The target is glutathione peroxidase from Comamonadaceae, possibly a single domain of it.

Target sequence: MTNTTERPALPDHLSIDPRSPHHVAAVFEHDIGIRFNDKERMDVEEYCVSEGWIKVPAGKTVDRKGKPLLIKLKGKVEAFYR

Starting nanobody, numbered sequentially along the chain: QVQLQESGGGLVQAGGSLRLSCAASGSLFGILEMGWYRQAPGKQRELVAAIDRGGSLLYANSVKGRFTISRDNAANTVYLQMNSLKPEDTAVYYCNVLKKEEGLSAKNYWGQGTQVTVSS

Predicted complex (target, then binder):
Amino acid sequence: MTNTTERPALPDHLSIDPRSPHHVAAVFEHDIGIRFNDKERMDVEEYCVSEGWIKVPAGKTVDRKGKPLLIKLKGKVEAFYR
Amino acid sequence: QVQLQESGGGLVQAGGSLRLSCAASGSLFGILEMGWYRQAPGKQRELVAAIDRGGSLLYANSVKGRFTISRDNAANTVYLQMNSLKPEDTAVYYCNVLKKEEGLSAKNYWGQGTQVTVSS
Repeated sequence: MTNTTERPALPDHLSIDPRSPHHVAAVFEHDIGIRFNDKERMDVEEYCVSEGWIKVPAGKTVDRKGKPLLIKLKGKVEAFYR
Repeated sequence: QVQLQESGGGLVQAGGSLRLSCAASGSLFGILEMGWYRQAPGKQRELVAAIDRGGSLLYANSVKGRFTISRDNAANTVYLQMNSLKPEDTAVYYCNVLKKEEGLSAKNYWGQGTQVTVSS
């Protein structure tokens, strides 16, 4: 039995990082928007709806591996397909 | 938009070597990962090797120890050194770039592919 939806349900926890265990490649075939405290953010790299946080770059700062330094912001999170 | 130009494919005898190159141009901000996939006739496209923006390497088990991915950041170019080639490596090899877009979006960009044929 195959469930053939064009857009799979967005997971509770999702990361853009392909090395993350929370990366779900199928959802990234679509454009994903994030609202944080009822305002859309364009810079989100990871979210968790149930725990109520997003991770965003802290400016242009990078860690020792050259990846953006992320900060966690706690609040109301809504993920949606555009 | 990202444009990808592949080169270096061809016909080689088993045990031989090839080096693939992929030059990226266009809007290169936000690249998350660059790499190589391959697709043999009748099979699904599969990851061969990838390098992320932090330099972390990933290889398919079938190519570990034989293939090496590397990147020249100044030239926005990724390389795949393929040694000890086997007939099973015969496939079209595709360059891939994963680029972050606005929100929590990412887009894959693909080259047109380059044929690698390994004869016994």

All structures and binding effects here, however believable, are computed rather than measured.

Does the nanobody variant p.Glu33Asn/p.Glu101Asp bind more or less avidly than the parent sequence, the best design so far? In CDR1, Glu33 rests on target Pro18 and forms a salt bridge with target Arg19; in CDR3, Glu101 grazes target Met42.

Prediction: Far less avidly. No reliable pose emerges. Neutral asparagine cannot keep the salt bridge, a plausible cause, though Asp101 may contribute.

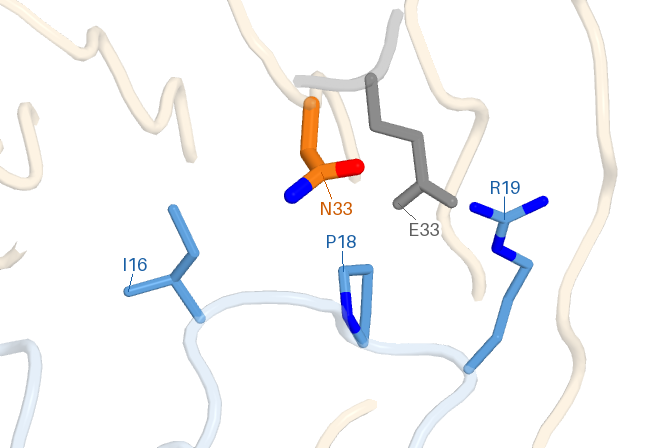
p.Glu33Asn near target Ile16, Pro18 and Arg19, with the old side chain gray, the new orange and target residues blue. Here and below, any dashes link polar atoms that lie close in one sampled model; the text follows the consensus of the predictions, so the two can differ.

Does p.Gly103Ser/p.Leu104Ala improve binding? In CDR3, Gly103 makes backbone hydrogen bonds with target Met42 and Val44. Leu104 bonds to the backbone of target Ile32 and nestles among target Leu14, Ile16, Ile32, Ile34, Val44, Glu45 and Tyr47.

Prediction: No, binding declines sharply. The pose is uncertain. Alanine probably underfills this largely hydrophobic pocket, and serine may strain the loop.

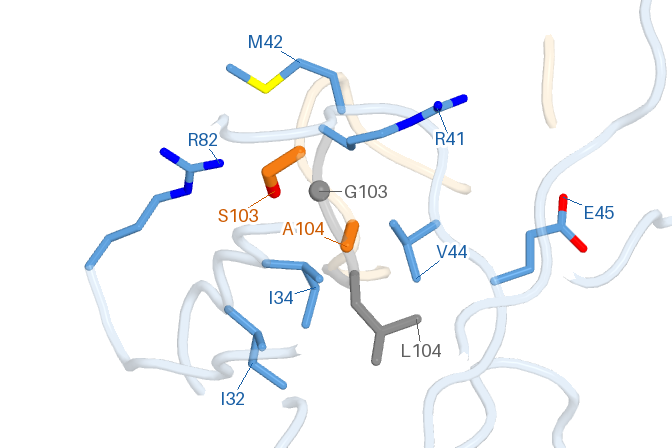
p.Gly103Ser/p.Leu104Ala overlaid on the parent pose, near target Ile32, Met42 and Val44.

How does p.Lys100Ile/p.Leu104Tyr affect the binder? Lys100 lies against target Ile16 and Glu45 and hydrogen-bonds to the backbone of target Val44; Leu104 fills the pocket.

Prediction: It probably falls far short of the parent, with no dependable pose. Isoleucine's side chain cannot hydrogen-bond, and tyrosine may be too bulky for the pocket.

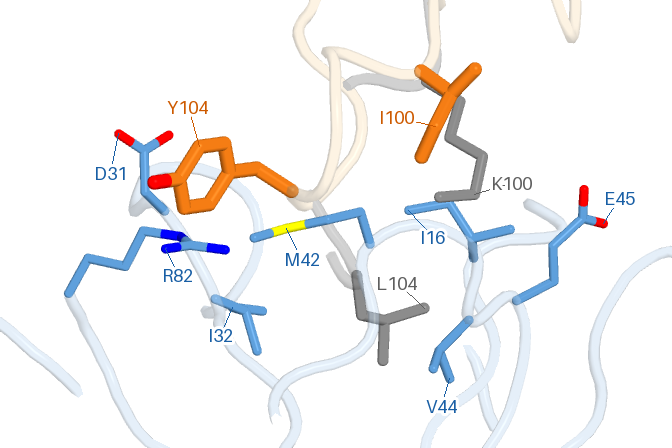
p.Lys100Ile/p.Leu104Tyr overlaid on the parent pose, near target Ile16, Ile32 and Val44.

How would binding shift with p.Asp52Arg/p.Leu104Ile? Leu104 occupies the pocket, while Asp52 in CDR2 forms salt bridges with target Arg19 and Lys67, close to the like-charged target Asp17.

Prediction: It would likely weaken greatly. The complex cannot be modelled with confidence. Arginine would face two positive charges, and isoleucine's early branch may fit the pocket poorly.

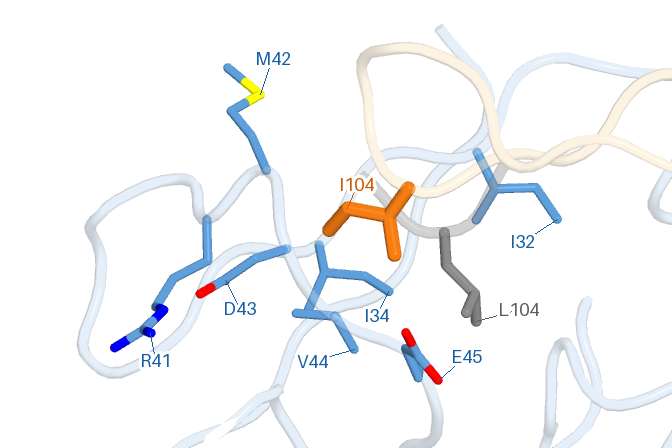
p.Leu104Ile overlaid on the parent pose, near target Ile32, Ile34 and Val44.

What is p.Asp52Glu/p.Arg53Tyr likely to do? Asp52 pairs with target Arg19 and Lys67; its neighbour Arg53 forms a salt bridge with target Glu45 and leans on target Pro68.

Prediction: Likely diminish binding. No trustworthy pose results. Glutamate keeps the charge at 52, so suspicion falls more on tyrosine, which cannot form the salt bridge.

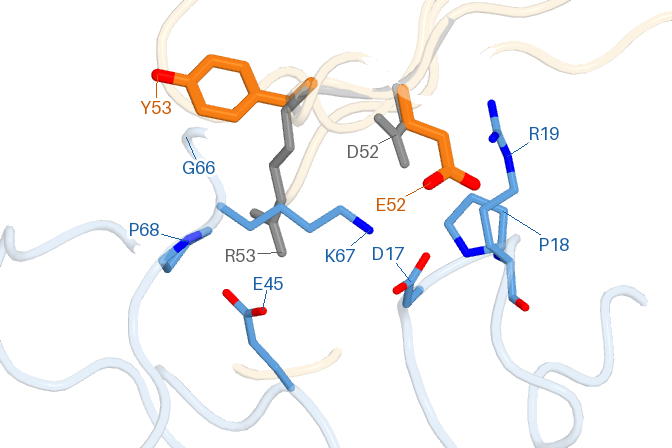
p.Asp52Glu/p.Arg53Tyr overlaid on the parent pose, near target Arg19, Glu45 and Lys67.

Is binding tighter, looser or the same with p.Arg53Met/p.Leu58Ile? Arg53 pairs with target Glu45, and Leu58 lies against target Arg19.

Prediction: Looser. Ile58 keeps its contact, but Met53 only brushes target Lys65 and Lys67, and binder Lys100 loses its bond to target Val44. The missing salt bridge probably matters.

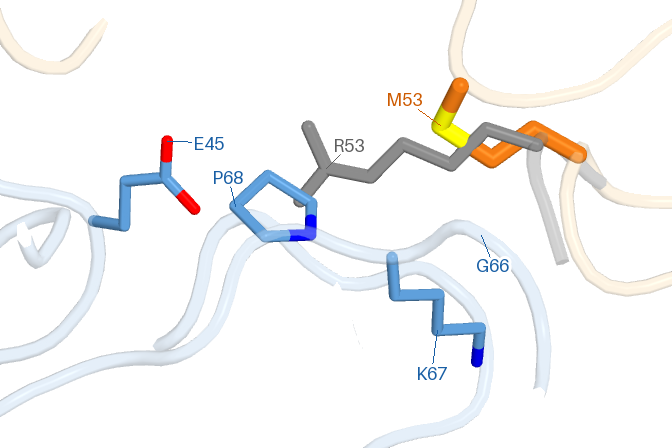
p.Arg53Met near target Glu45, Lys67 and Pro68.

Does p.Ala106Leu/p.Lys107Arg bind more or less avidly? In CDR3, Ala106 touches target Ile16 and Phe28, while Lys107 has no lasting contact.

Prediction: More avidly, and this candidate becomes the parent sequence. Leu106 meets the same hydrophobic pair with a larger side chain, and Arg107 forms a salt bridge with target Asp31. Either could outweigh the lost link between binder Asp52 and target Lys67.

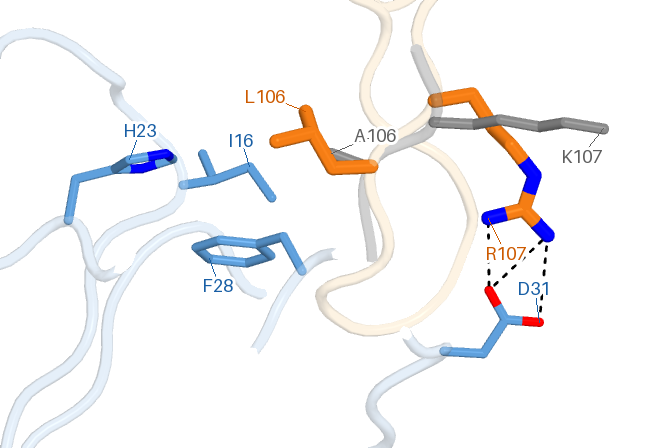
p.Ala106Leu/p.Lys107Arg near target Ile16, Phe28 and Asp31.

Does p.Gly54Asn/p.Leu106Ala improve on the new parent? Gly54 in CDR2 skims target Lys65 and Lys67; Leu106 covers target Ile16 and Phe28.

Prediction: No, binding declines. Asn54 reaches target Lys67, but binder residues 104 and 106 both lose target Phe28. This suggests that leucine's bulk helps, although Asn54 could share the blame.

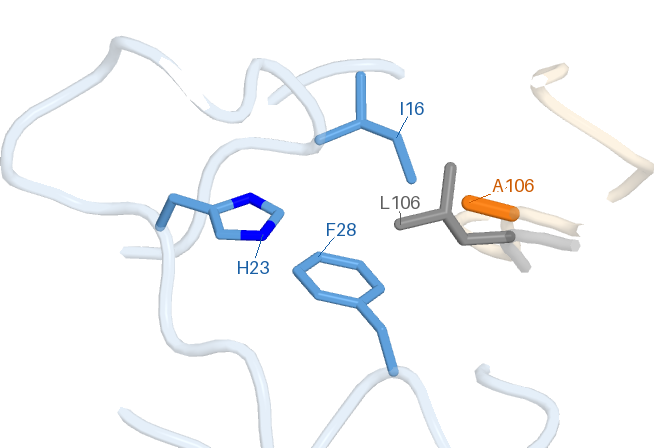
p.Leu106Ala near target Ile16, His23 and Phe28.

How does p.Leu98Tyr/p.Arg107Lys compare with the parent? Leu98 in CDR3 rests on target Pro18, and Arg107 pairs with target Asp31.

Prediction: It probably does much worse. Tyr98 keeps its contact and adds a hydrogen bond to target His23, but Lys107 finds no steady partner. Arginine's longer reach may matter, and new contacts need not mean improvement.

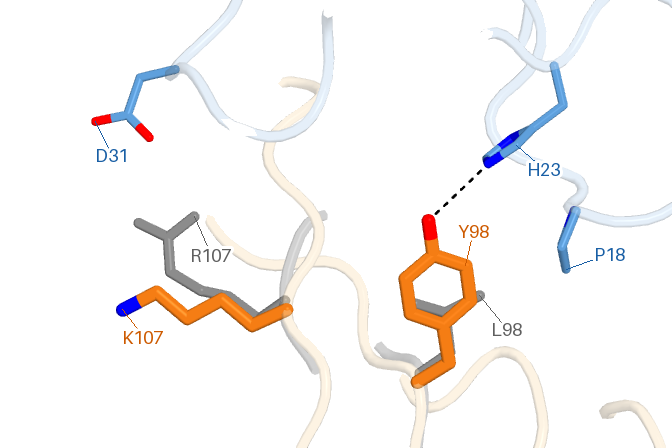
p.Leu98Tyr/p.Arg107Lys near target Pro18, His23 and Asp31.

How would binding shift with p.Arg53Pro/p.Leu57Val? Arg53 contacts target Glu45 and Pro68; Leu57 in CDR2 grazes target Arg19.

Prediction: It would likely weaken considerably. Val57 behaves much like leucine, whereas Pro53 has no stable contact. Proline removes the salt bridge and may also distort the loop.

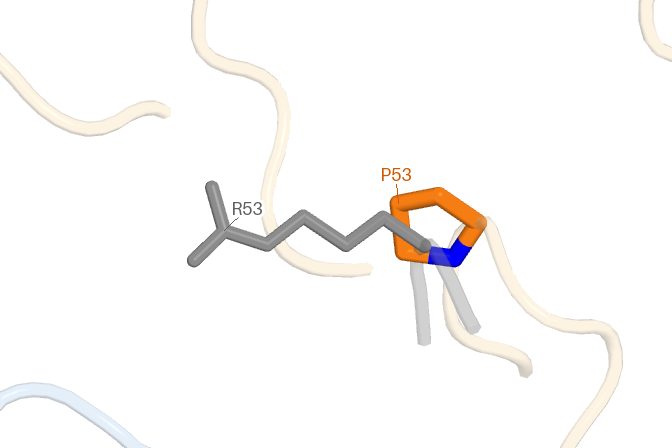
p.Arg53Pro with the parent overlaid on the new pose and no target residue near enough to draw.

What is p.Arg53Ile/p.Leu58Tyr likely to do? Arg53 pairs with target Glu45, and Leu58 sits against target Arg19.

Prediction: Likely diminish binding greatly. The pose is unreliable. Isoleucine offers the target's acid no charge, and tyrosine's part cannot be separated out.

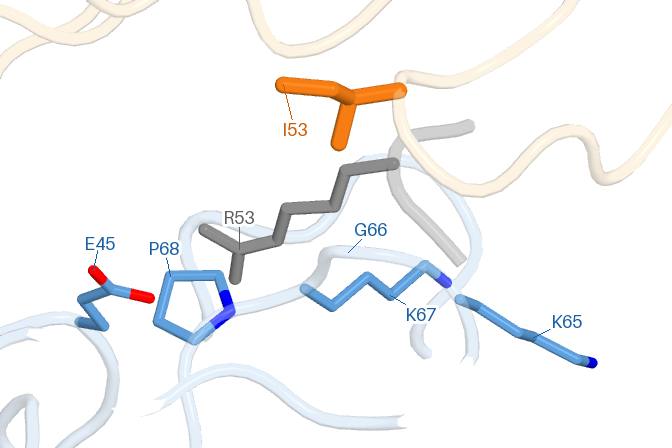
p.Arg53Ile near target Glu45, Lys67 and Pro68.

Tighter, looser or the same for p.Arg53Gln/p.Leu98Thr? Arg53 contacts target Glu45 and Pro68, while Leu98 covers target Pro18.

Prediction: Looser. Gln53 settles against target Lys67, Thr98 loses touch, and binder Lys100 and Leu104 give up hydrogen bonds to the target backbone. A neutral amide seems a poor substitute for arginine, and threonine may be too short.

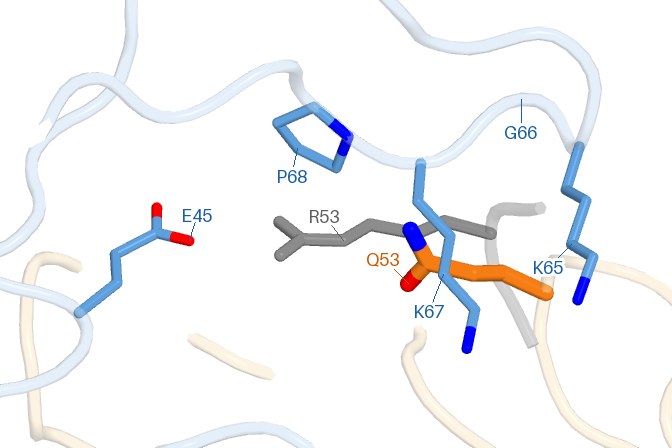
p.Arg53Gln near target Glu45, Lys67 and Pro68.

Does p.Phe29Asn/p.Arg53Lys bind more or less avidly? Phe29 in CDR1 has no persistent target contact; Arg53 pairs with target Glu45.

Prediction: Far less avidly. Lys53 keeps the charge but misses the salt bridge, only brushing target Lys65, Gly66 and Pro68. Arginine's shape may therefore count too, although Asn29, still out of contact, could unsettle its own loop.

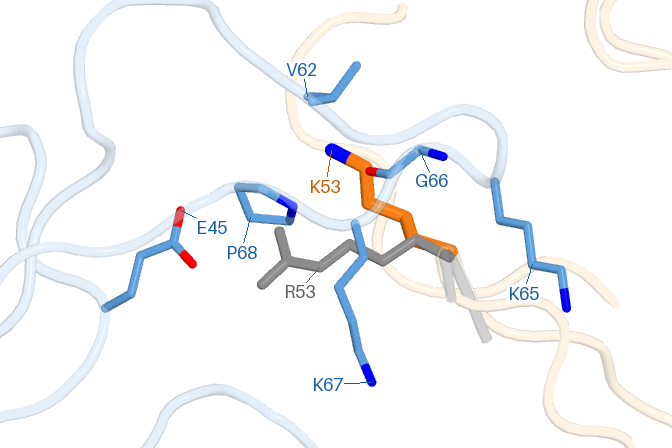
p.Arg53Lys near target Glu45, Lys65, Gly66 and Pro68.

Does p.Leu104Met/p.Ser105Thr improve binding? Leu104 fills the hydrophobic pocket, now including target Phe28. Ser105 touches target Asp31 and hydrogen-bonds to the backbone of target Ile32.

Prediction: Yes, binding improves, making this the parent sequence. Met104 keeps most pocket contacts, trading target Glu45 for Ser15, and Thr105 preserves serine's interactions. Binder Asp52 regains target Lys67. Flexible methionine may fit the pocket better, though neither change is tested alone.

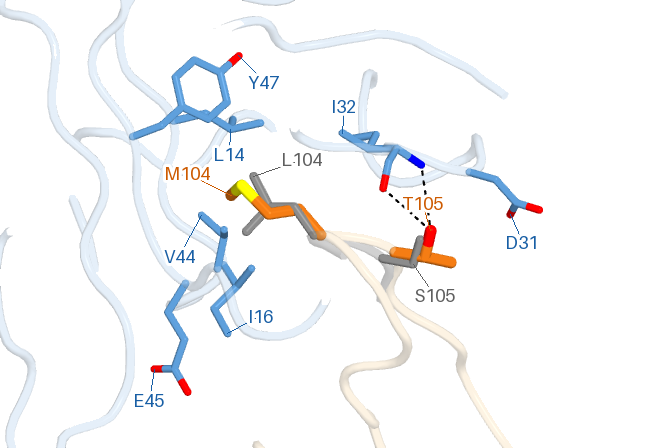
p.Leu104Met/p.Ser105Thr near target Leu14, Ile16, Asp31, Ile32 and Tyr47.

How does p.Glu102Ile/p.Thr105Tyr affect the binder? Glu102 lies against target Met42, and Thr105 touches target Asp31 while bonding to the backbone of target Ile32.

Prediction: It probably underperforms the parent. Ile102 keeps its contact, but Tyr105 loses the hydrogen bond, and binder Arg107 parts from target Asp31. The ring probably crowds a site suited to a small hydroxyl side chain.

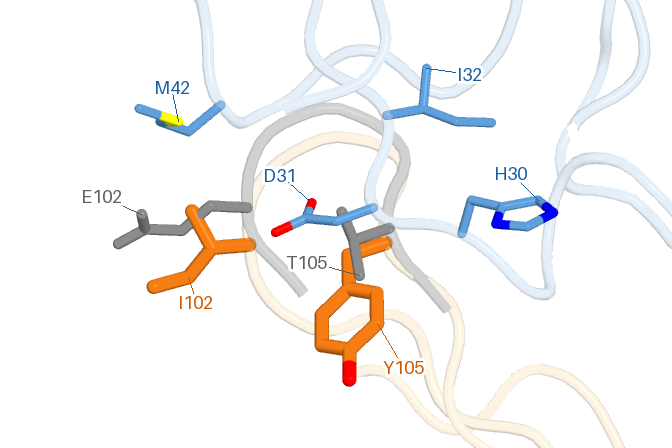
p.Glu102Ile/p.Thr105Tyr near target Asp31, Ile32 and Met42.

How would binding shift with p.Leu57Asp/p.Leu98Glu? Leu57 skims target Arg19, and Leu98 rests on target Pro18.

Prediction: It would likely weaken a great deal. Neither acid makes a steady contact. Glutamate is probably a poor partner for the nonpolar proline ring, while the contacts say little about Asp57.

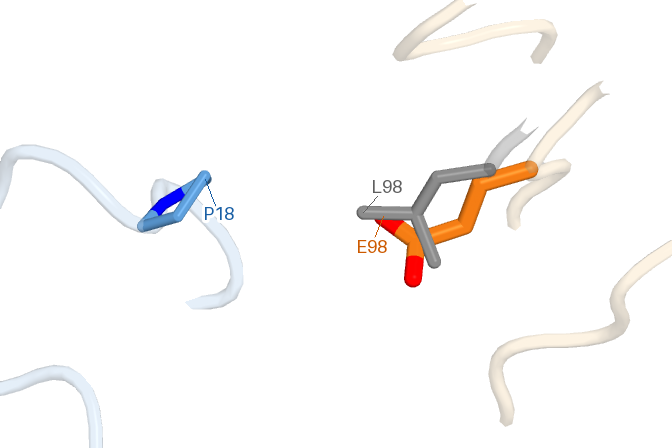
p.Leu98Glu near target Pro18.

What is p.Asp52Asn/p.Gly54Tyr likely to do? Asp52 touches target Arg19 and pairs with target Lys67, but lies near target Asp17. Gly54 grazes target Lys65 and Lys67.

Prediction: Likely little or nothing, so the parent stays. Asn52 sheds both the salt bridge and the like-charge pairing, while Tyr54 lies against target Lys67 and Pro68. Gains and losses may cancel.

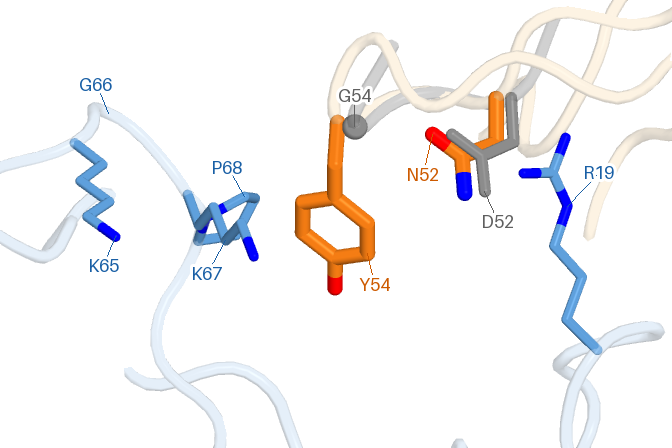
p.Asp52Asn/p.Gly54Tyr near target Arg19, Lys67 and Pro68.

Tighter, looser or the same for p.Ser56Asp/p.Leu57Pro? Ser56 in CDR2 hydrogen-bonds to target Arg19 through both backbone and side chain; Leu57 just brushes that arginine.

Prediction: Tighter, and both changes are kept. Asp56 retains the backbone bond and forms salt bridges with target Lys65 and Lys67, while binder Asp52 no longer crowds target Asp17. Matching the basic patch probably helps, and Pro57, still hardly in contact, may stiffen the loop.

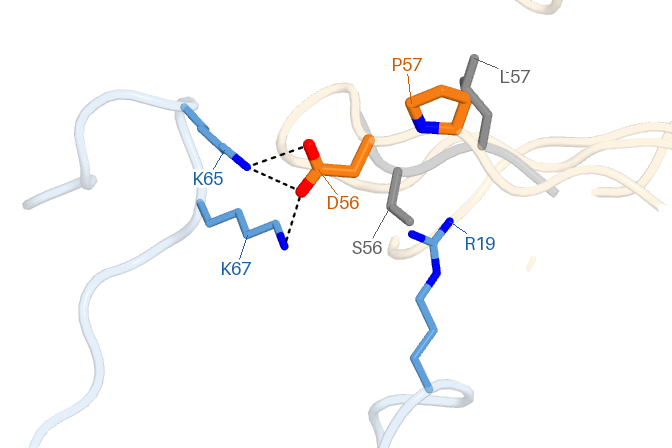
p.Ser56Asp/p.Leu57Pro near target Arg19, Lys65 and Lys67.

The best design overall carries p.Ser56Asp/p.Leu57Pro/p.Leu104Met/p.Ser105Thr/p.Ala106Leu/p.Lys107Arg. It is predicted to bind far better than the starting nanobody, with a confidently modelled interface.

Its sequence: QVQLQESGGGLVQAGGSLRLSCAASGSLFGILEMGWYRQAPGKQRELVAAIDRGGDPLYANSVKGRFTISRDNAANTVYLQMNSLKPEDTAVYYCNVLKKEEGMTLRNYWGQGTQVTVSS

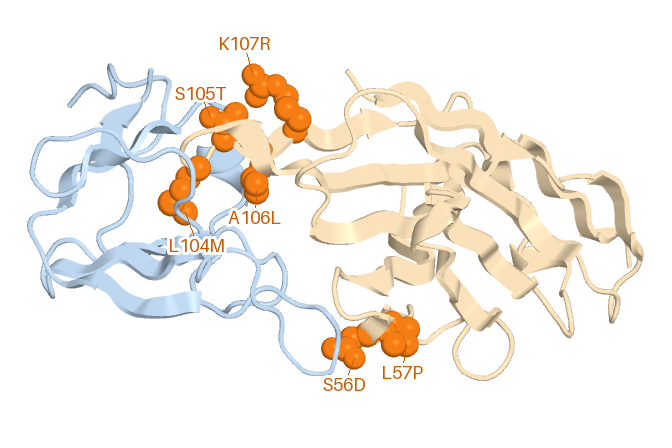
The final complex, with the target pale blue, the binder pale orange and side chains that differ from the start as orange spheres.

Although changes came in pairs, the predictions favor a consistent pattern. CDR3 supplies a hydrophobic anchor: methionine or leucine at 104 in the pocket around target Leu14, Ile16, Ile32, Ile34, Val44 and Tyr47, leucine at 106 against target Ile16 and Phe28, and leucine at 98 on target Pro18. Binder Lys100, Gly103 and a small hydroxyl side chain at 105 hold the target backbone through hydrogen bonds.

Around that anchor, the predictions favor complementary charges. Binder arginines at 53 and 107 meet target Glu45 and Asp31, and binder acids at 33, 52 and 56 face target Arg19, Lys65 and Lys67, with the charge at 52 apparently negotiable. They argue against replacing either arginine, even with lysine, and against a positive charge at 52, an acid at 98, tyrosine at 105, or a tiny, beta-branched or aromatic side chain at 104.